User: My starting design is a nanobody against a bacterial YcfA-like protein. How does it sit?

Target: MSKWGKLITRICNLSKDLRFDELRKVLESCGYEMNAPRSGSSHYTFRKQGCAPITIPKHEPIKKVYVEMVRQIVESEAENDEDAE

Nanobody: QVQLVESGGALVQPGGSLRLSCAASKFFFLIHRMRWYRQAPGKEREWVAGITGLKGSTKYEDSVKGRFTISRDDARNTVYLQMNSLKPEDTAVYYCAKIERGGGGSPRYYWGQGTQVTVSS

A model of the two together, with the target as the first chain:
Amino acid sequence: MSKWGKLITRICNLSKDLRFDELRKVLESCGYEMNAPRSGSSHYTFRKQGCAPITIPKHEPIKKVYVEMVRQIVESEAENDEDAE
Amino acid sequence: QVQLVESGGALVQPGGSLRLSCAASKFFFLIHRMRWYRQAPGKEREWVAGITGLKGSTKYEDSVKGRFTISRDDARNTVYLQMNSLKPEDTAVYYCAKIERGGGGSPRYYWGQGTQVTVSS
């Protein structure tokens, strides 16, 4: 199983050991861009044109709610067979 | 920035086989839907085959079912199109596409430059 396959499996299983940088890489692969937080904040905002922004704090361990947000994005990118033309 | 490079196109006789490759410079076939399209001279670009992210479910245009097989190698970030029992009607430039979900439901397409397949006796 590839390094990416292992990471995606951990996200889809809502693993508790995921790091901020692992979630960042996956969001960036889905077309999101990370914005630096405002002064004094650990919350990073990820933006993609036409999509609602996603804000994730850089605090490890990463709470399950944020892993679930990333999982939903990955599954949305992967599954839509109706886009076949 | 995503770049896709197709290769493997050639001149073959009817009944022959070819394997096309589509390599990505920035990775991530595992997550993303990938498709092959083709465009014959004077015709619109048409969908040929697709593979979903994660599960890797495949779909094919009716005229290629049973002859063409789409597959991917996630470790190499490469998508393949195995083309068997080739016919002159398969002559076209073949394009690989990455499909990205955009806001408002409209997909975004990232295209390669294409590879020429010519089937001629």
């Amino acid at each position: 199983m590839s390094k990416w396959g292992k990471l995606i499996t951990r996200i889809c299983n809502l693993s508790k050991d995921l790091r901020f940088d692992e979630l960042r890489k996956v969001l960036e692969s889905c077309g999101y861009e990370m914005n630096a937080p405002r002064s004094g904040s650990s919350h990073y905002t990820f933006r993609k044109q036409g999509c609602a922004p996603i804000t994730i704090p850089k605090h490890e361990p990463i709470k399950k709610v944020y892993v679930e947000m990333v999982r939903q994005i990955v599954e949305s990118e992967a599954e839509n067979d109706e886009d076949a033309e | 920035q995503v770049q896709l490079v197709e290769s493997g196109g050639a001149l073959v006789q009817p009944g022959g086989s070819l394997r096309l490759s589509c390599a990505a410079s920035k990775f991530f076939f595992l997550i993303h839907r990938m498709r092959w399209y083709r465009q014959a001279p004077g015709k619109e670009r048409e969908w040929v085959a697709g593979i979903t992210g994660l599960k890797g479910s495949t779909k094919y245009e009716d005229s290629v079912k049973g002859r063409f097989t789409i597959s991917r190698d996630d470790a190499r970030n490469t998508v393949y199109l195995q083309m068997n029992s080739l016919k002159p009607e398969d002559t076209a430039v073949y394009y690989c596409a990455k499909i990205e979900r955009g806001g408002g439901g409209s997909p975004r397409y990232y295209w390669g430059q294409g590879t020429q397949v010519t089937v001629s006796s």

Reply: In CDR1, F28, L30 and I31 cover a helical patch formed by target W4, I8 and V74, while H32 and R33 hydrogen-bond to the target backbone. In CDR2, G53 pairs backbones with target A78, and L54 lies against that helix. CDR3 reaches target K48 and S76. Numbering is sequential along each chain, not an antibody scheme. All structures and outcomes here are computed, not measured, with effects judged by comparing predicted interfaces.

User: What does R33H do in CDR1?

Reply: It is predicted to destabilize the complex. Arginine hydrogen-bonds to the backbone of target E77 and N80 and forms a salt bridge with D83. Histidine probably lacks the reach and charge, though the mutant cannot be placed reliably.

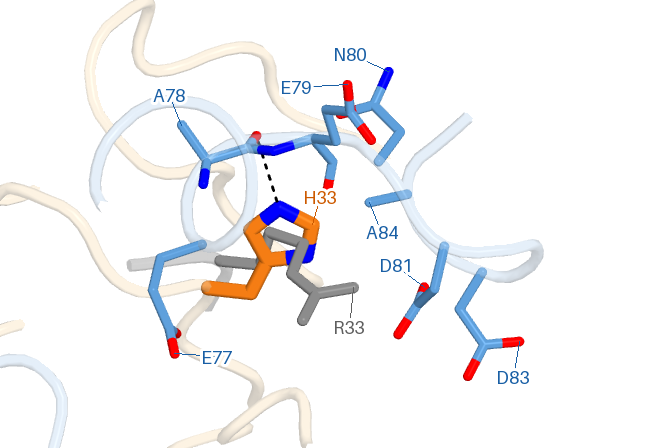
R33H near target E77, N80 and D83, with the old side chain gray, the new one orange and target residues blue. The close-ups each come from a single predicted structure, whose polar contacts are dashed; some don't hold up in repeat predictions, and the text doesn't count them.

User: And K59L in CDR2 with G103R in CDR3?

Reply: Predicted affinity is far lower. K59 grazes target D81, and G103 skims the Q49–C51 loop. The mutant has no dependable pose; lost charge or added bulk could be responsible.

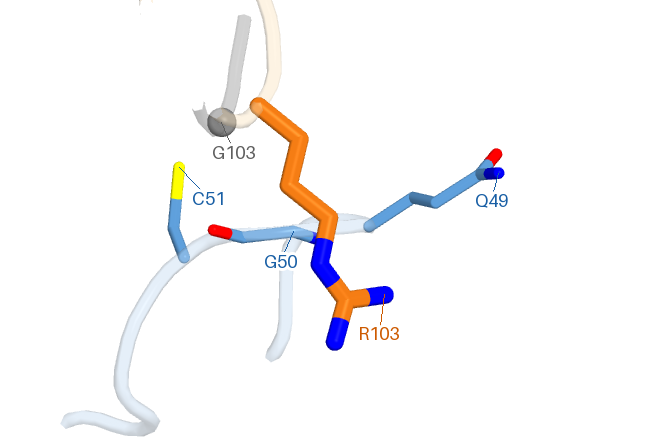
G103R laid onto the earlier pose, beside target Q49, G50 and C51.

User: What about G104P in CDR3?

Reply: It is predicted to stabilize the complex and becomes the current lead. Either residue only brushes target G50, so proline may act by stiffening the loop. Elsewhere, binder F28 gains packing with target K25, while R33 loses its bridge to target D83.

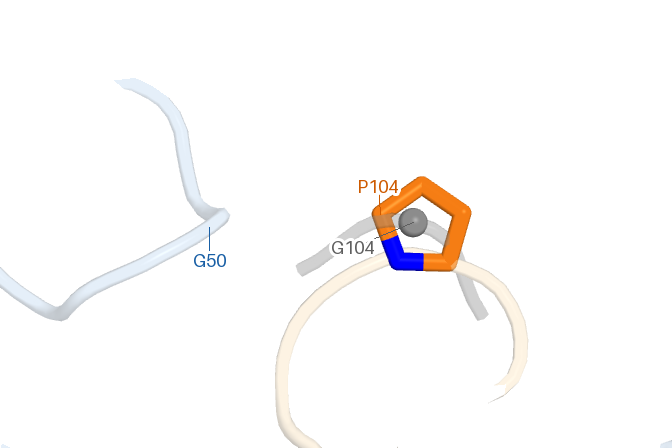
G104P beside target G50.

User: L54H with K59Y, both in CDR2?

Reply: Predicted affinity falls sharply, and no convincing pose emerges. Leucine rests against target V74, E75 and A78, where polar histidine may fit poorly. K59 only skirts target N80 and E85, but its replacement could also matter.

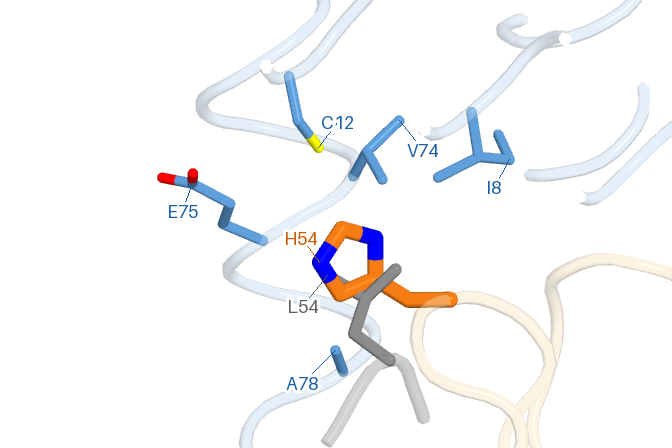
L54H near target V74, E75 and A78.

User: F27L with R35S, in CDR1?

Reply: The pair is predicted to destabilize the complex greatly. F27 has no steady partner, whereas R35 forms a salt bridge with target D81 that serine cannot make. That is a plausible cause, though the mutant's placement is uncertain.

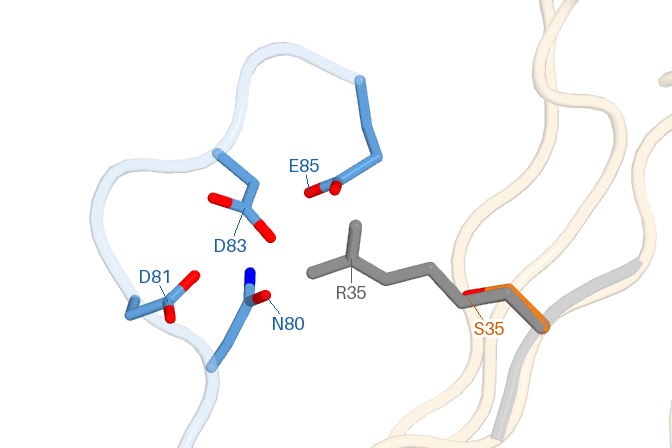
R35S laid onto the earlier pose, near target D81, D83 and E85.

User: How do G103L and R108L fare in CDR3?

Reply: Predicted affinity is lower. Both positions lose their light contact with target Q49, and neither leucine finds a hydrophobic partner. CDR1 also loses some packing.

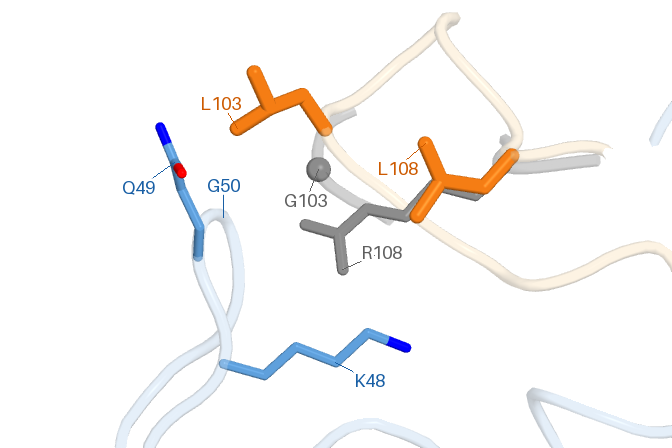
G103L and R108L near target K48, Q49 and G50.

User: G53F in CDR2?

Reply: It is predicted to be strongly destabilizing. Glycine's backbone hydrogen bond with target A78 requires a close approach, which a phenyl ring probably obstructs. No reliable pose remains to confirm that.

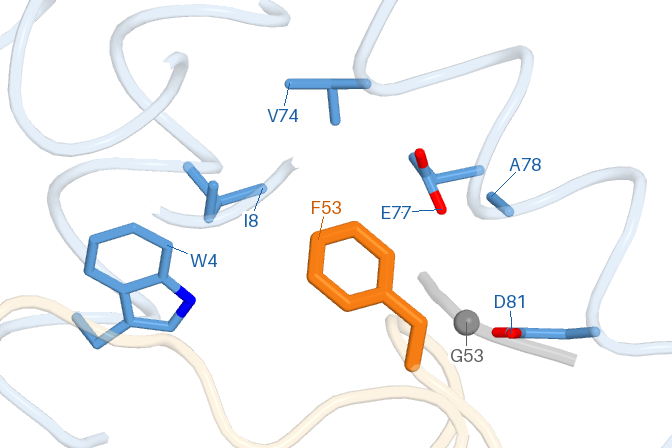
G53F near target V74, E77 and A78.

User: L30I in CDR1 with T52S in CDR2?

Reply: Predicted affinity drops. Leucine packs against target G5 and I8, which isoleucine hardly reaches, while serine keeps threonine's contact with target N80. Looser packing may outweigh a new salt bridge from binder E100 to target K48.

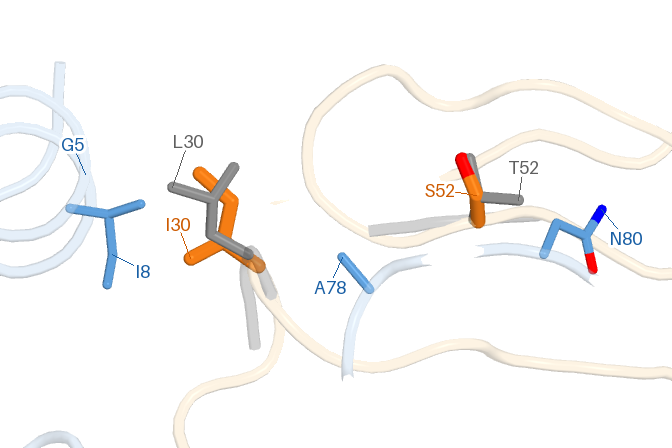
L30I and T52S with target G5, I8 and N80.

User: And L30I with P107T in CDR3?

Reply: This mutant is also predicted to destabilize the complex. Position 30 again loosens from target G5 and I8, and threonine loses proline's faint contact with target D83. Neither substitution can be blamed alone.

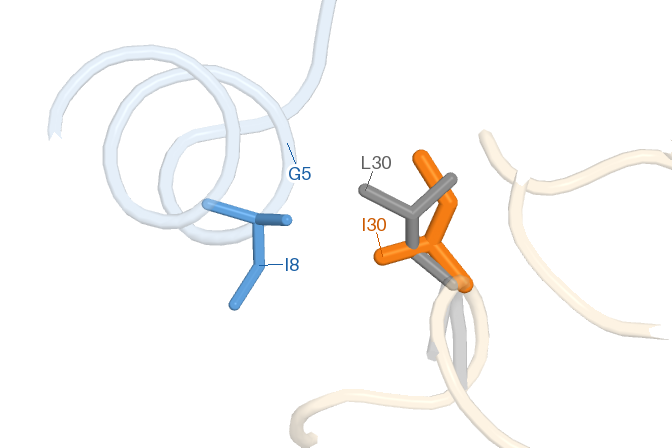
L30I beside target G5 and I8.

User: G102N in CDR3?

Reply: Modelled affinity is lower. Asparagine, like glycine, only skims the target loop around Q49, while binder F28 loses packing with target K25 and V26. The cost may be indirect, through loop shape.

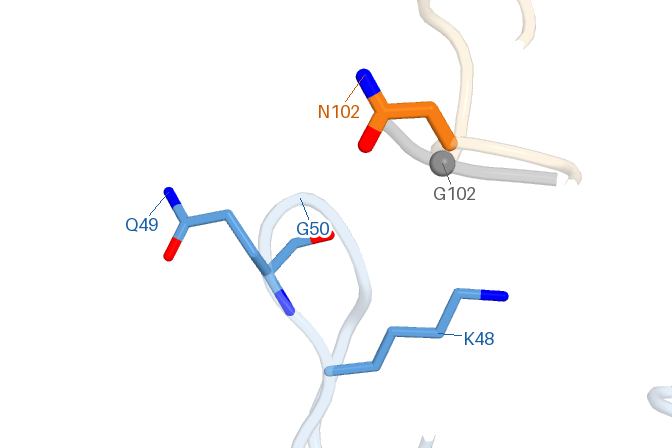
G102N near target K48, Q49 and G50.

User: What happens with F28V in CDR1?

Reply: Predicted affinity is higher, making this the current lead. Valine gives up target K25 and V26 but keeps W4 and S29, and its backbone now hydrogen-bonds to S29. Binder H32 also gains a bond to that serine, suggesting that the smaller residue lets CDR1 settle differently.

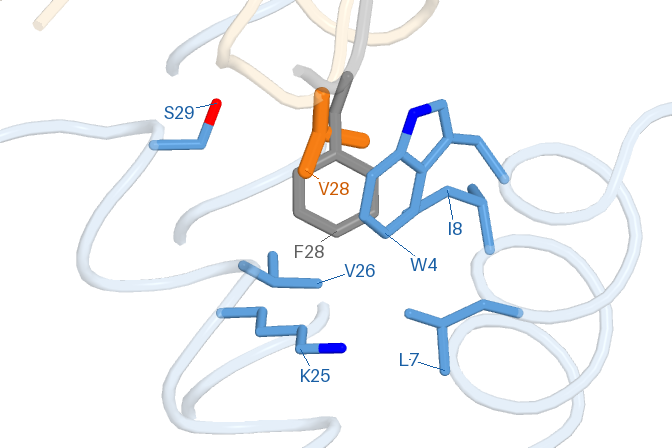
F28V among target W4, K25, V26 and S29.

User: R35N in CDR1?

Reply: Predicted affinity is far lower, with no trustworthy pose. In the current lead, R35 lies against A84 in the target's acidic tail. Short, neutral asparagine probably suits that region poorly, as serine may have.

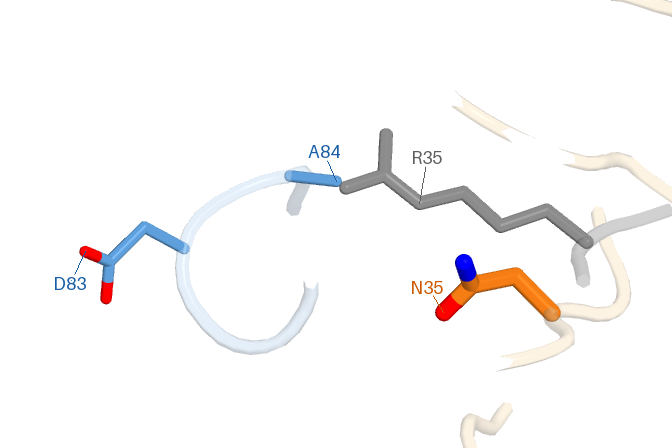
R35N near target D83 and A84.

User: V28F in CDR1 with P107Y in CDR3?

Reply: Together they are predicted to destabilize the complex severely. Tyrosine adds packing and a hydrogen bond with target D81, but the restored phenylalanine holds none of valine's contacts with target W4 and S29. The CDR1 losses may dominate.

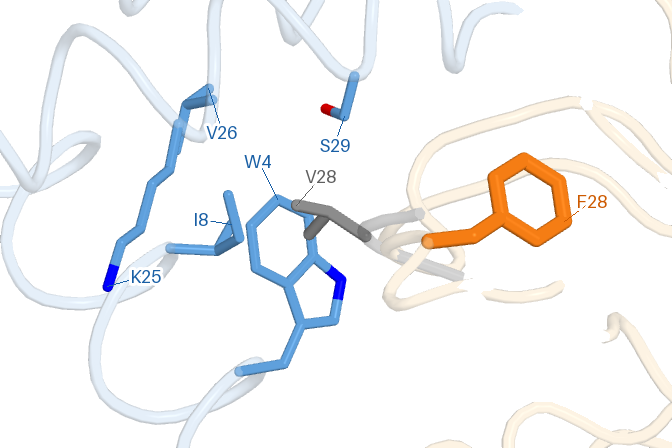
V28F near target W4, K25 and S29.

User: R33K in CDR1 with E100M in CDR3?

Reply: Computed affinity is much lower, and the pose is unresolved. R33 hydrogen-bonds to the backbone of target E77, and E100 to that of target G31. Lysine keeps the charge without arginine's bonding geometry, and methionine lacks the carboxylate, so either could matter.

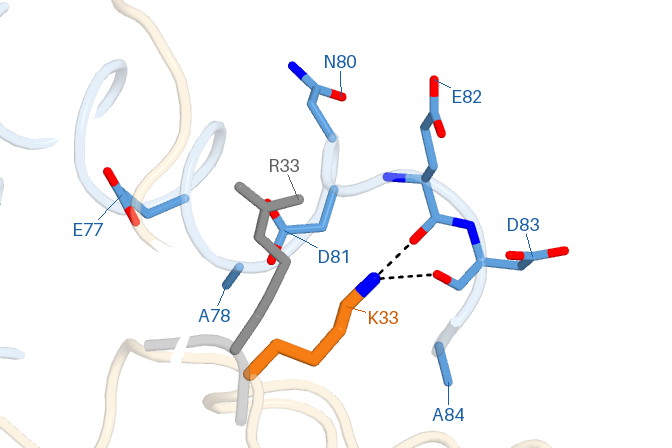
R33K near target E77, A78 and N80.

User: F27S in CDR1 with G103T in CDR3?

Reply: Predicted affinity falls steeply. Both positions have only glancing contacts before and after, which explain little. Elsewhere, binder V28 loses its bond to target S29, and L30 its packing with target W4 and G5, suggesting that CDR1 shifts.

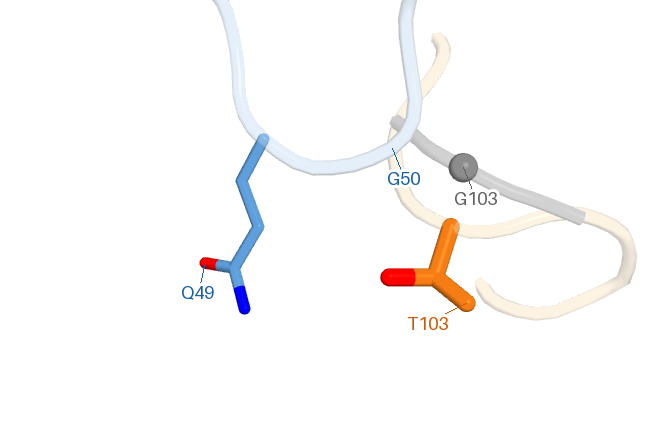
G103T beside target Q49 and G50.

User: L30I in CDR1 with P107N in CDR3?

Reply: This pair is predicted to stabilize the complex and joins the current lead. Isoleucine keeps target W4 and I8 while releasing G5. Asparagine hydrogen-bonds to target D83, where proline had no steady contact. That bond may help, but the earlier L30I mutants also lacked V28, so the credit is uncertain.

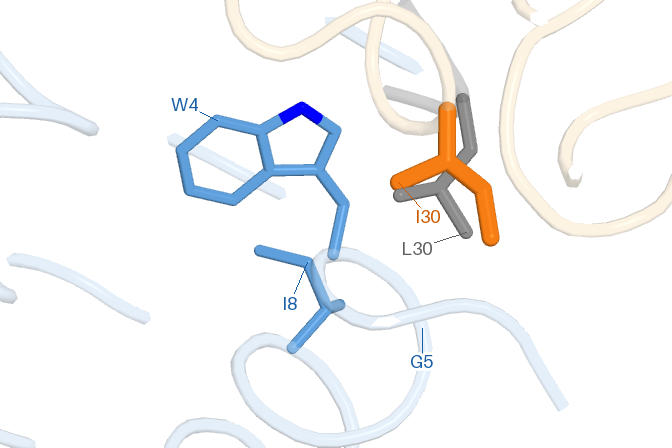
L30I with target W4, G5 and I8.

User: V28Y with F29V, in CDR1?

Reply: Predicted affinity rises, and both are carried forward. Tyrosine retains packing with target W4 and S29 and the backbone bond, and adds K25, whose long side chain suits an aromatic neighbour. Binder position 29 loses a marginal touch on W4. The gain comes despite binder R33 losing salt bridges, and cannot be assigned to one substitution.

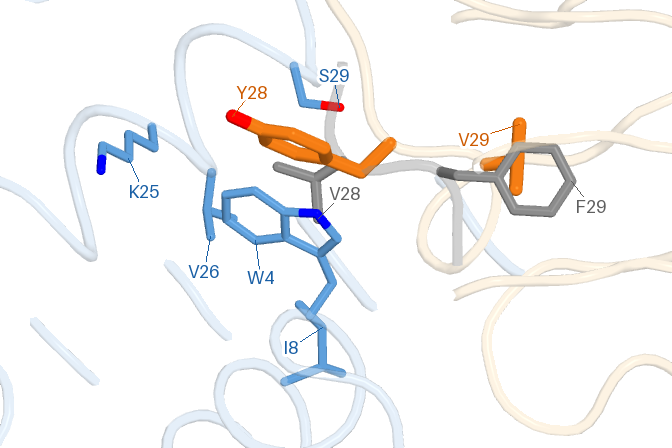
V28Y and F29V near target W4, K25 and S29.

User: I31W in CDR1?

Reply: It is predicted to destabilize the complex greatly. Tryptophan keeps isoleucine's partners, target I8 and V26, and adds W4, L7 and S29. However, binder Y28 loses packing with target K25 and S29, so the large ring may crowd its neighbour.

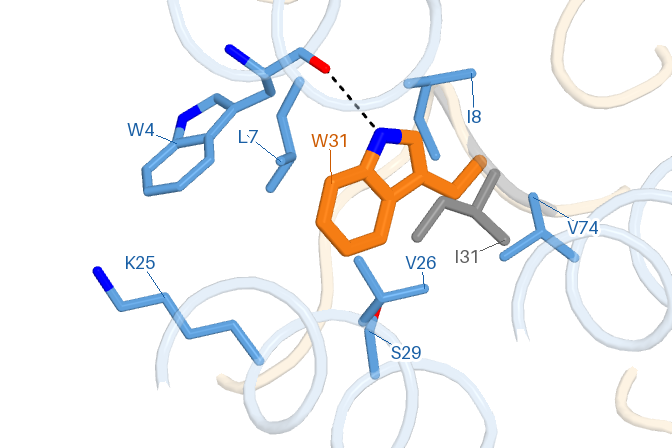
I31W among target W4, L7, I8, V26 and S29.

User: I99V in CDR3?

Reply: Predicted affinity is essentially unchanged, and the current lead stays. Both residues merely graze target E77, so the missing carbon seems unimportant.

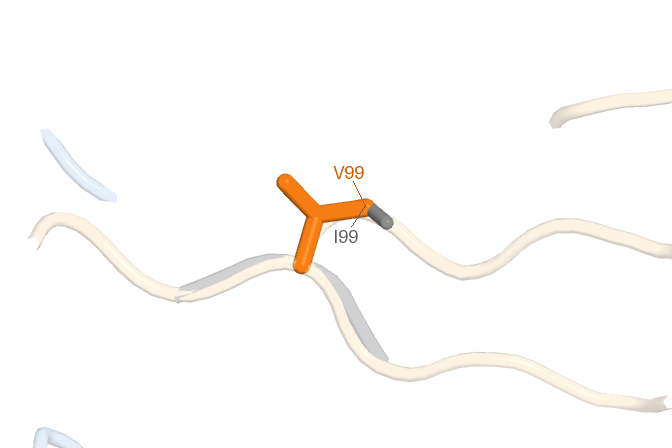
I99V, with no target residue close enough to draw.

User: Which design ranks best overall?

Reply: The one carrying F28Y, F29V, L30I, G104P and P107N. Its predicted affinity is far higher than the starting design's, and its interface is modelled confidently.

Sequence: QVQLVESGGALVQPGGSLRLSCAASKFYVIIHRMRWYRQAPGKEREWVAGITGLKGSTKYEDSVKGRFTISRDDARNTVYLQMNSLKPEDTAVYYCAKIERGGPGSNRYYWGQGTQVTVSS

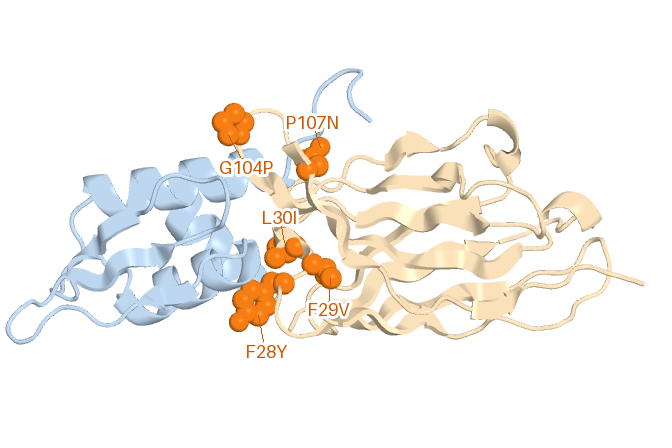
The final complex, with the target pale blue, the binder pale orange and side chains that differ from the start as orange spheres.

User: What does this target want from a binder?

Reply: On the helices, the predictions favor well-fitted hydrophobic side chains. Binder Y28 and I30 cover target W4, I31 meets target I8 and V26, and L54 meets target V74 and A78. Hydrogen bonds secure this patch, from the Y28 backbone and H32 to target S29, and from G53 to target A78.

Toward the acidic tail, they favor long, positive hydrogen-bond donors: binder R33 bonds to the backbone of target E77, R35 pairs with target E85, and R101 with target D81. In CDR3, they favor proline at 104 and possibly asparagine at 107.

They argue against large rings at binder 31 and 53, shorter residues at 33 and 35, and asparagine at 102. Replacing G103 also looks risky, although it only ever changes alongside another position.